# Changing a minibinder against bacterial thioredoxin

The target is bacterial thioredoxin.

Target sequence: MSNDAIELTTDNFEAEVLESDLPVVVDFWAEWCGPCKALSPLVDELAAEYDGQVKVGKVDIDSNTHLANEHRIQAVPTLIFFHKGHVLRRLTGNVSRSQLEEMFEQLVEVAEEDEA

Starting binder sequence: NEELEKLEKKLEELVEFNLEVAKEELKLMEAARRAYEASIGGEDEEANEDNFKTQEGMYEFFKRNYLQLLEELREVRALQ

Nothing here is measured in a lab: the structures are computed, and every outcome is a prediction of how well the two proteins fit together.

1. What happens when the starting binder, the first baseline, takes Lys10 to Asp and Met58 to Glu? The variant comes out far behind in the prediction, with no reliable placement on the target. Lys10 has no stable contact in the baseline, but Met58, in the second helix, lies against target Trp32, Ala75 and Val76. A charge probably suits that nonpolar patch poorly, though the two changes cannot be separated.

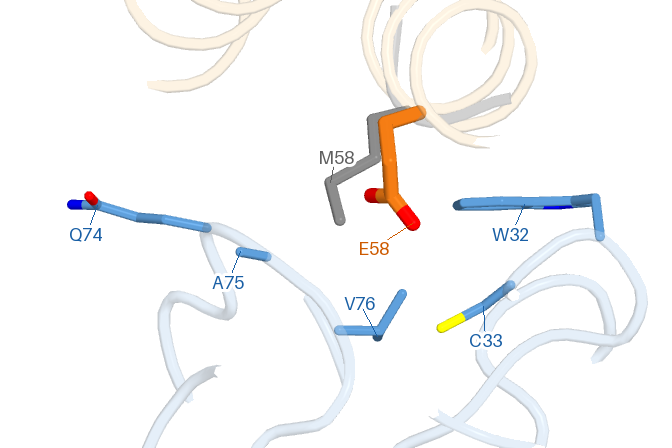
Met58 to Glu, laid onto the baseline's pose near target Trp32, Ala75 and Val76, with the old side chain gray, the new one orange and target residues blue. Here and below, any dashes link polar atoms that lie close in one sampled model; some don't hold up in repeat predictions, and the text doesn't count them.

2. How do Phe62 to Met, Leu69 to Ala and Glu72 to Asp fare in the second helix? Together they score below the baseline. Phe62 rests against target Ile73 and Gln74, whereas Met only grazes Ile73. Ala69 loses a faint touch on target Asn69, and position 72 stays free. Binder Leu14, Asn18 and Met58 also lose contacts, though Met58 gains target Gln74. Losing the broad aromatic ring may loosen the fit.

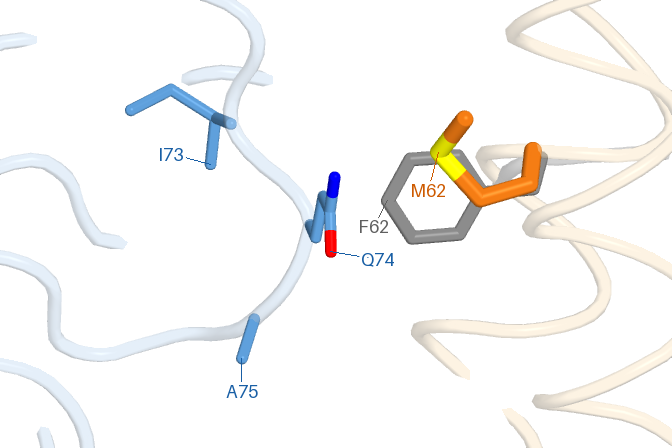
Phe62 to Met, beside target Ile73, Gln74 and Ala75.

3. What about Glu13 to Arg with Leu69 to Gln? The calculation strongly disfavors the pair and finds no convincing bound arrangement. Glu13, in the first helix, forms a salt bridge with target Arg72, while Leu69 only brushes target Asn69. Putting one positive charge opposite another is the likeliest problem, although Gln69 may contribute.

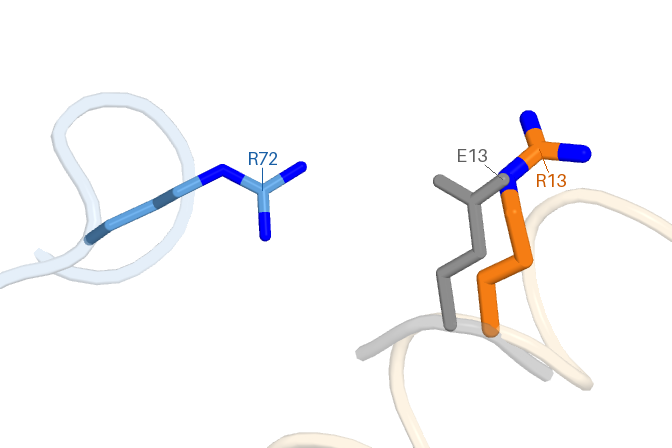
Glu13 to Arg, beside target Arg72.

4. Where do Glu13 to Asp and Leu14 to Tyr leave the design? They leave it about level with the baseline. Asp is shorter but still acidic, and it keeps the salt bridge to target Arg72. Leu14 lies against target Asn69 and Arg72, while the larger Tyr meets His66, Asn69 and Glu70. Binder Thr54 loses its hydrogen bond to the backbone of target Gly34. The baseline stays.

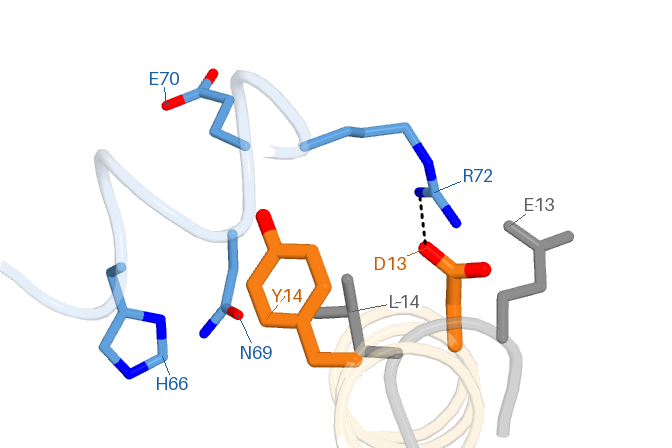
Leu14 to Tyr and Glu13 to Asp, with target His66, Asn69, Glu70 and Arg72.

5. What is the effect of Val21 to Leu and Phe61 to Met? The variant is predicted to bind much more weakly. Leu21 meets target Gln74 just as Val does. Phe61 spans target Trp32, Ile61 and Thr65, but Met keeps only Trp32 and Ile61, and neighboring binder Phe62 loses target Ile73. A flexible chain may fill this site less well than a rigid ring.

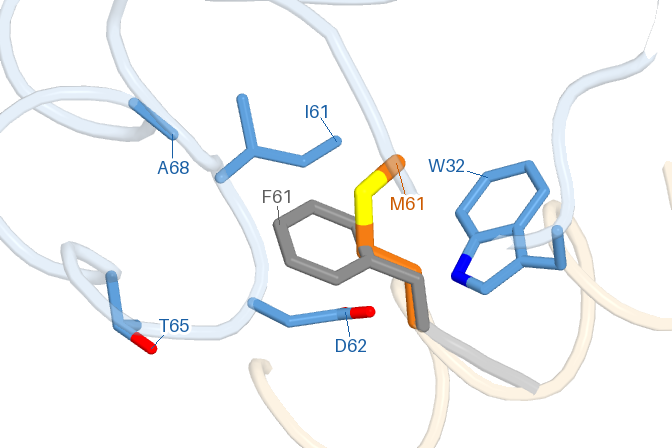
Phe61 to Met, among target Trp32, Ile61, Asp62, Thr65 and Ala68.

6. And if Val21 to Leu is paired with Asn1 to Ser? This variant comes out ahead in the prediction and becomes the baseline. Position 1 makes no stable contact either way, and Leu21, in the first helix, still lies against target Gln74. The contacts do not explain the gain: binder Thr54 loses its bond to target Gly34, Met58 loses Val76, and Phe61 loses Trp32. The result does point to Met61 as the trouble in variant 5.

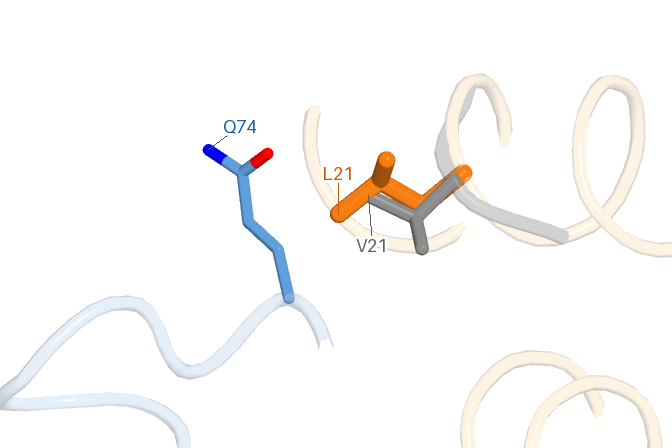
Val21 to Leu, beside target Gln74.

7. How does the new baseline respond to Glu13 to Asp, Gly57 to Ser and Phe61 to Leu? The variant scores far below it and cannot be placed with confidence. In the baseline, Phe61 now sits against target Ile61 and Ala68, and Gly57 just reaches target Trp32. Since Asp13 keeps the bridge to target Arg72 in variant 4, suspicion falls on the lost ring or the added bulk at 57.

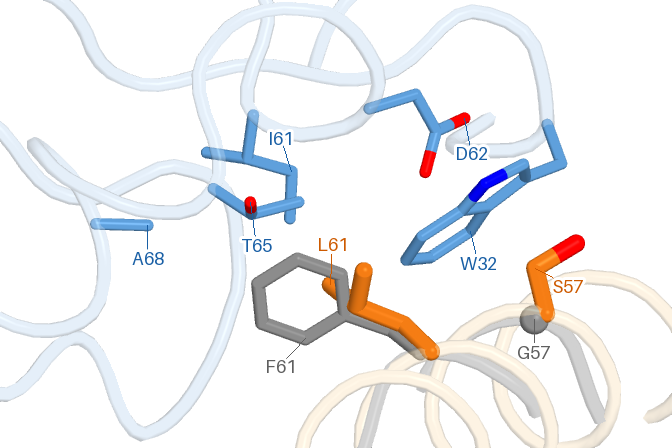
Phe61 to Leu and Gly57 to Ser, laid onto the baseline's pose near target Trp32, Ile61, Asp62, Thr65 and Ala68.

8. Do Lys6 to Arg and Glu75 to Lys make a difference? The prediction is essentially unchanged, and the baseline stays. Neither position holds a stable contact with the target before or after, which may be why even the charge reversal at 75 is tolerated.

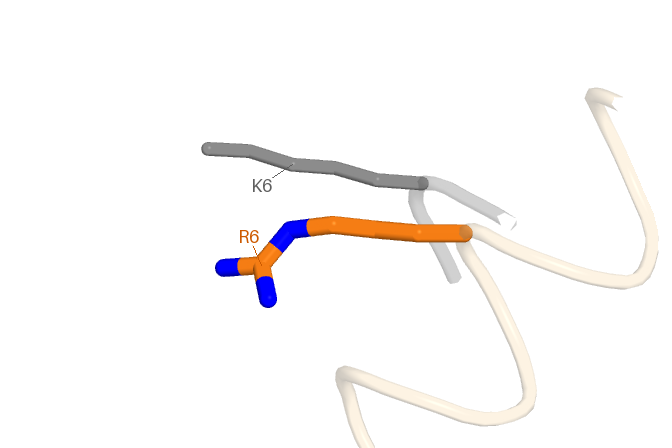
Lys6 to Arg, with no target residue near enough to draw.

9. What comes of Gly57 to Ala and Leu69 to Arg? The pair is heavily disfavored by the calculation. Ala57 turns a faint touch on target Trp32 into real packing. Arg69, replacing a Leu that hardly meets target Asn69, lies against target His66 and hydrogen bonds to both. Binder Glu72 also bonds to His66. These added contacts do not explain the loss, and either change could be responsible.

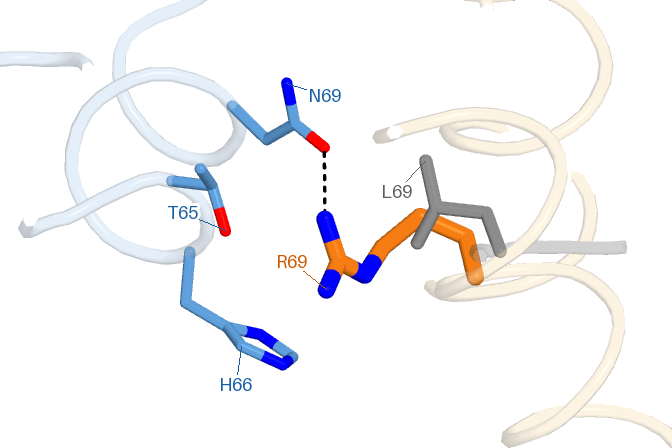
Leu69 to Arg, with target Thr65, His66 and Asn69.

10. How do Lys10 to His and Glu13 to Pro compare with the baseline? They come out behind in the prediction. In this baseline Lys10 forms a salt bridge with target Glu70, which the shorter, mostly neutral His gives up. Pro13 reduces the bridge with target Arg72 to a slight touch and may also distort the first helix. Lost charge pairing is a reasonable explanation.

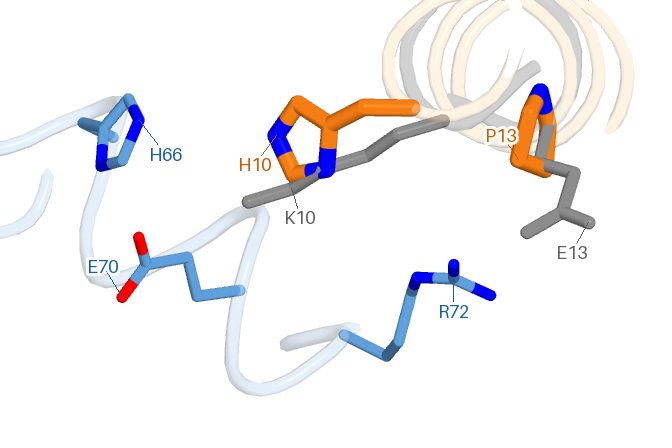
Lys10 to His and Glu13 to Pro, with target His66, Glu70 and Arg72.

11. What do Glu12 to Ile, Lys53 to Arg and Arg74 to Ala do? The variant scores about the same as the baseline and is not kept. Binder positions 12 and 74 have no lasting target contact, and Arg53 skims target Trp32 as Lys does. A hydrogen bond appears between binder Glu72 and target His66, with no evident benefit.

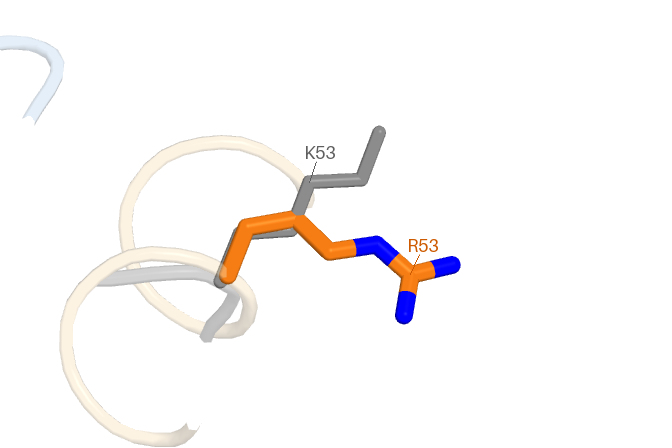
Lys53 to Arg, with no target residue near enough to draw.

12. What is the outcome of Leu21 to His, Met58 to Tyr and Gln68 to Tyr? The variant is predicted to bind more weakly. Tyr58 keeps Met's contacts with target Trp32 and Ala75 and adds a hydrogen bond to the Val76 backbone. Tyr68 lies against target Thr65 and His66, where Gln only grazes Thr65. However, the more polar His21 lets go of target Gln74, and binder Lys10, Leu14 and Phe17 lose target Glu70, Asn69 and Arg72, respectively. Losses along the first helix may outweigh gains along the second.

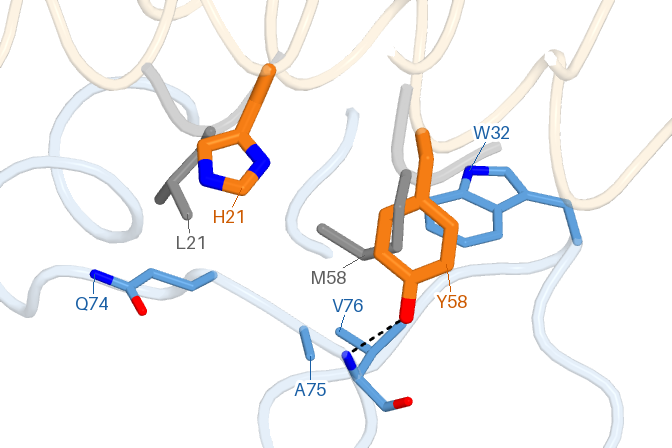
Met58 to Tyr and Leu21 to His, with target Trp32, Gln74, Ala75 and Val76.

13. How does the binder take Phe17 to Asp and Asp50 to Tyr? It falls far behind in the prediction, with no dependable position on the target. Phe17, in the first helix, lies against target Arg72 and Gln74, whose long side chains offer surface for a ring. A small acid probably cannot replace that packing, even beside a positive charge. Bulky Tyr50 may also matter, as Asp50 sits just within reach of target Gly34.

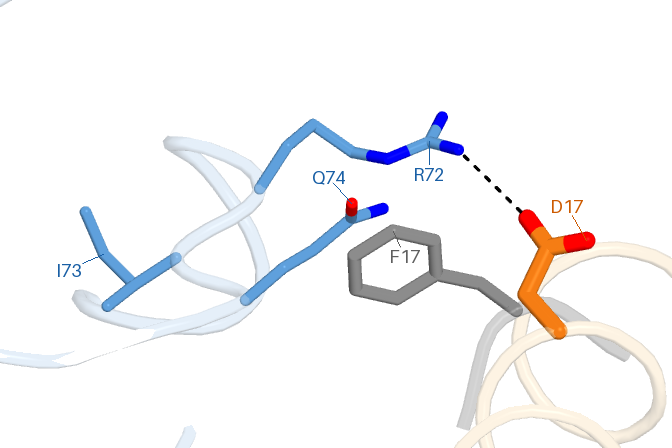
Phe17 to Asp, with target Arg72, Ile73 and Gln74.

14. What follows from Leu28 to Ala, Asp50 to Val and Glu72 to Lys? The calculation favors this variant, and all three changes enter the baseline. Binder positions 28 and 72 have no stable contact before or after, and Val50 grazes target Gly34 as Asp does. Binder Thr54 regains its hydrogen bond to the Gly34 backbone. That may help, but no single change can be credited.

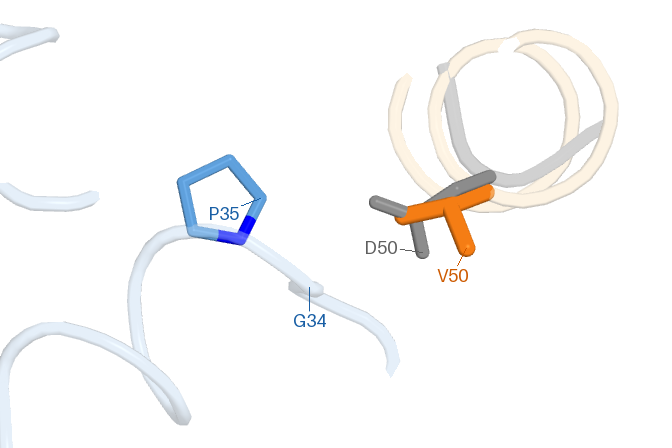
Asp50 to Val, near target Gly34 and Pro35.

15. What about Asn18 to Leu and Asn65 to Ser, one in each helix? The variant scores far below the baseline. Leu18 still meets target Asn69 but cannot make Asn's hydrogen bond. Ser65 bonds to that residue instead, giving up packing against target Thr65. Binder Met58 and Phe61 gain contacts, but Lys10 and Glu13 lose their salt bridges and Leu14 leaves target Asn69. The original asparagines may help hold the first helix in position.

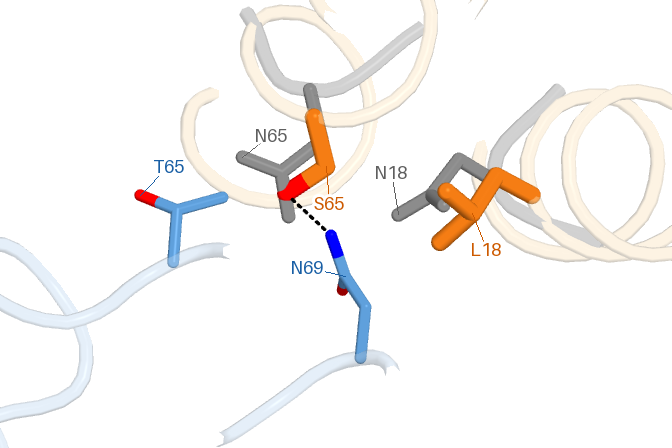
Asn65 to Ser and Asn18 to Leu, with target Thr65 and Asn69.

16. Do Glu30 to Ile and Leu67 to Glu shift the prediction? It stays about even, so the baseline stands. One change removes a charge and the other adds one, but neither position has a stable contact with the target in either form.

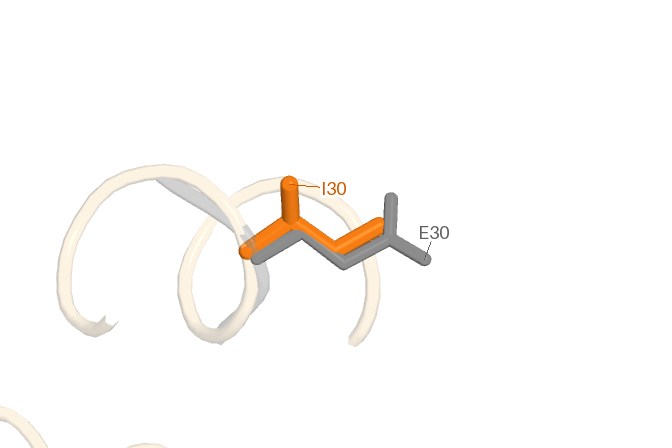
Glu30 to Ile, with no target residue near enough to draw.

17. How do Lys53 to Arg and Glu60 to Lys fare? They score on a par with the baseline and are not carried forward. As in variant 11, Arg53 keeps both the positive charge and the slight touch on target Trp32. Position 60 stays off the target with either charge.

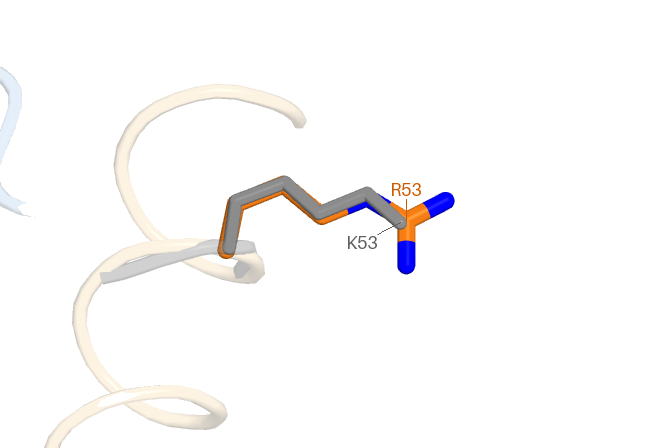
Lys53 to Arg, with no target residue close enough to show.

18. What happens with Glu13 to Lys, Arg64 to Pro and Gln68 to Glu? The variant is strongly disfavored, and the prediction settles on no trustworthy complex. Lys13 would bring a like charge to target Arg72, echoing variant 3. Pro64 removes the salt bridge to target Asp62 and probably strains the second helix. Gln68 has no stable contact in this baseline. Either of the first two changes could account for the drop.

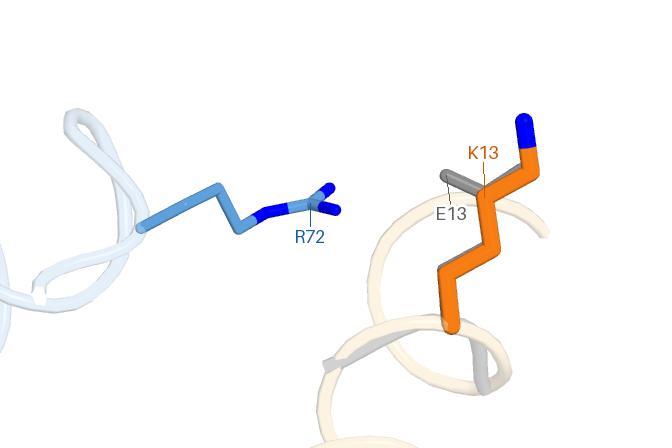
Glu13 to Lys, laid onto the baseline's pose beside target Arg72.

19. What do Glu20 to Asp and Glu25 to Lys do in the first helix? The variant is predicted to bind more tightly and becomes the baseline. Neither Glu has a stable target contact, and Asp20 makes none. The long Lys25, which can donate a hydrogen bond, reaches the backbone of target Gln74, while binder Thr54 adds packing against target Pro35. The Lys25 bond is a plausible cause, though it is not tested alone.

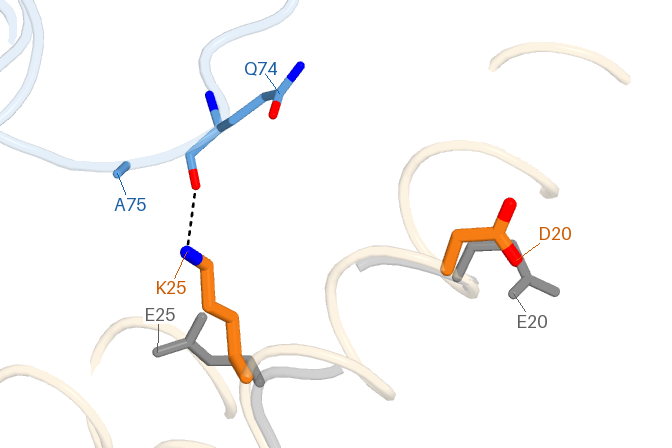
Glu25 to Lys and Glu20 to Asp, with target Gln74 and Ala75.

Variant 19 is the best design overall and comes out far ahead of the start, with a confidently predicted interface. It carries Asn1 to Ser, Glu20 to Asp, Val21 to Leu, Glu25 to Lys, Leu28 to Ala, Asp50 to Val and Glu72 to Lys.

Final binder sequence: SEELEKLEKKLEELVEFNLDLAKEKLKAMEAARRAYEASIGGEDEEANEVNFKTQEGMYEFFKRNYLQLLEKLREVRALQ

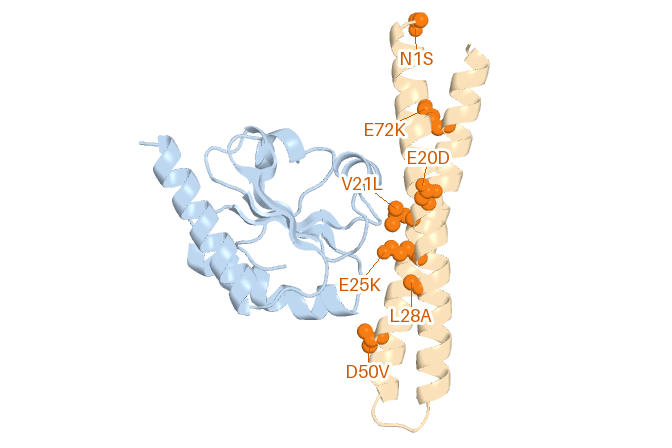
The final complex, with the target pale blue, the binder pale orange and side chains that differ from the start as orange spheres.

So what does this thioredoxin want from a binder? Along the first helix, the predictions favor an acid at 13 facing target Arg72 and Lys10 facing target Glu70. They favor nonpolar packing from Leu14 at target Asn69, Phe17 at Arg72 and Gln74, and Leu21 at Gln74. Asn18 and Lys25 supply hydrogen bonds to target Asn69 and the Gln74 backbone.

Along the second helix, they favor Met58 against target Trp32, Ala75 and Val76, with aromatic rings at 61, against Ile61 and Ala68, and at 62, against Gln74. Thr54 bonds to the backbone of target Trp32 and Gly34, Arg64 pairs with target Asp62, and Asn65 rests on target Thr65.

The calculation disfavors variants with a positive charge at binder position 13, an acid at 17 or 58, a lost ring at 61 or 62, proline within either helix, or a replacement for Gly57 or Leu69. These changes all come with others, so each warning is an inference. Several positions away from the target tolerate quite different side chains, and extra contacts alone do not ensure a better prediction.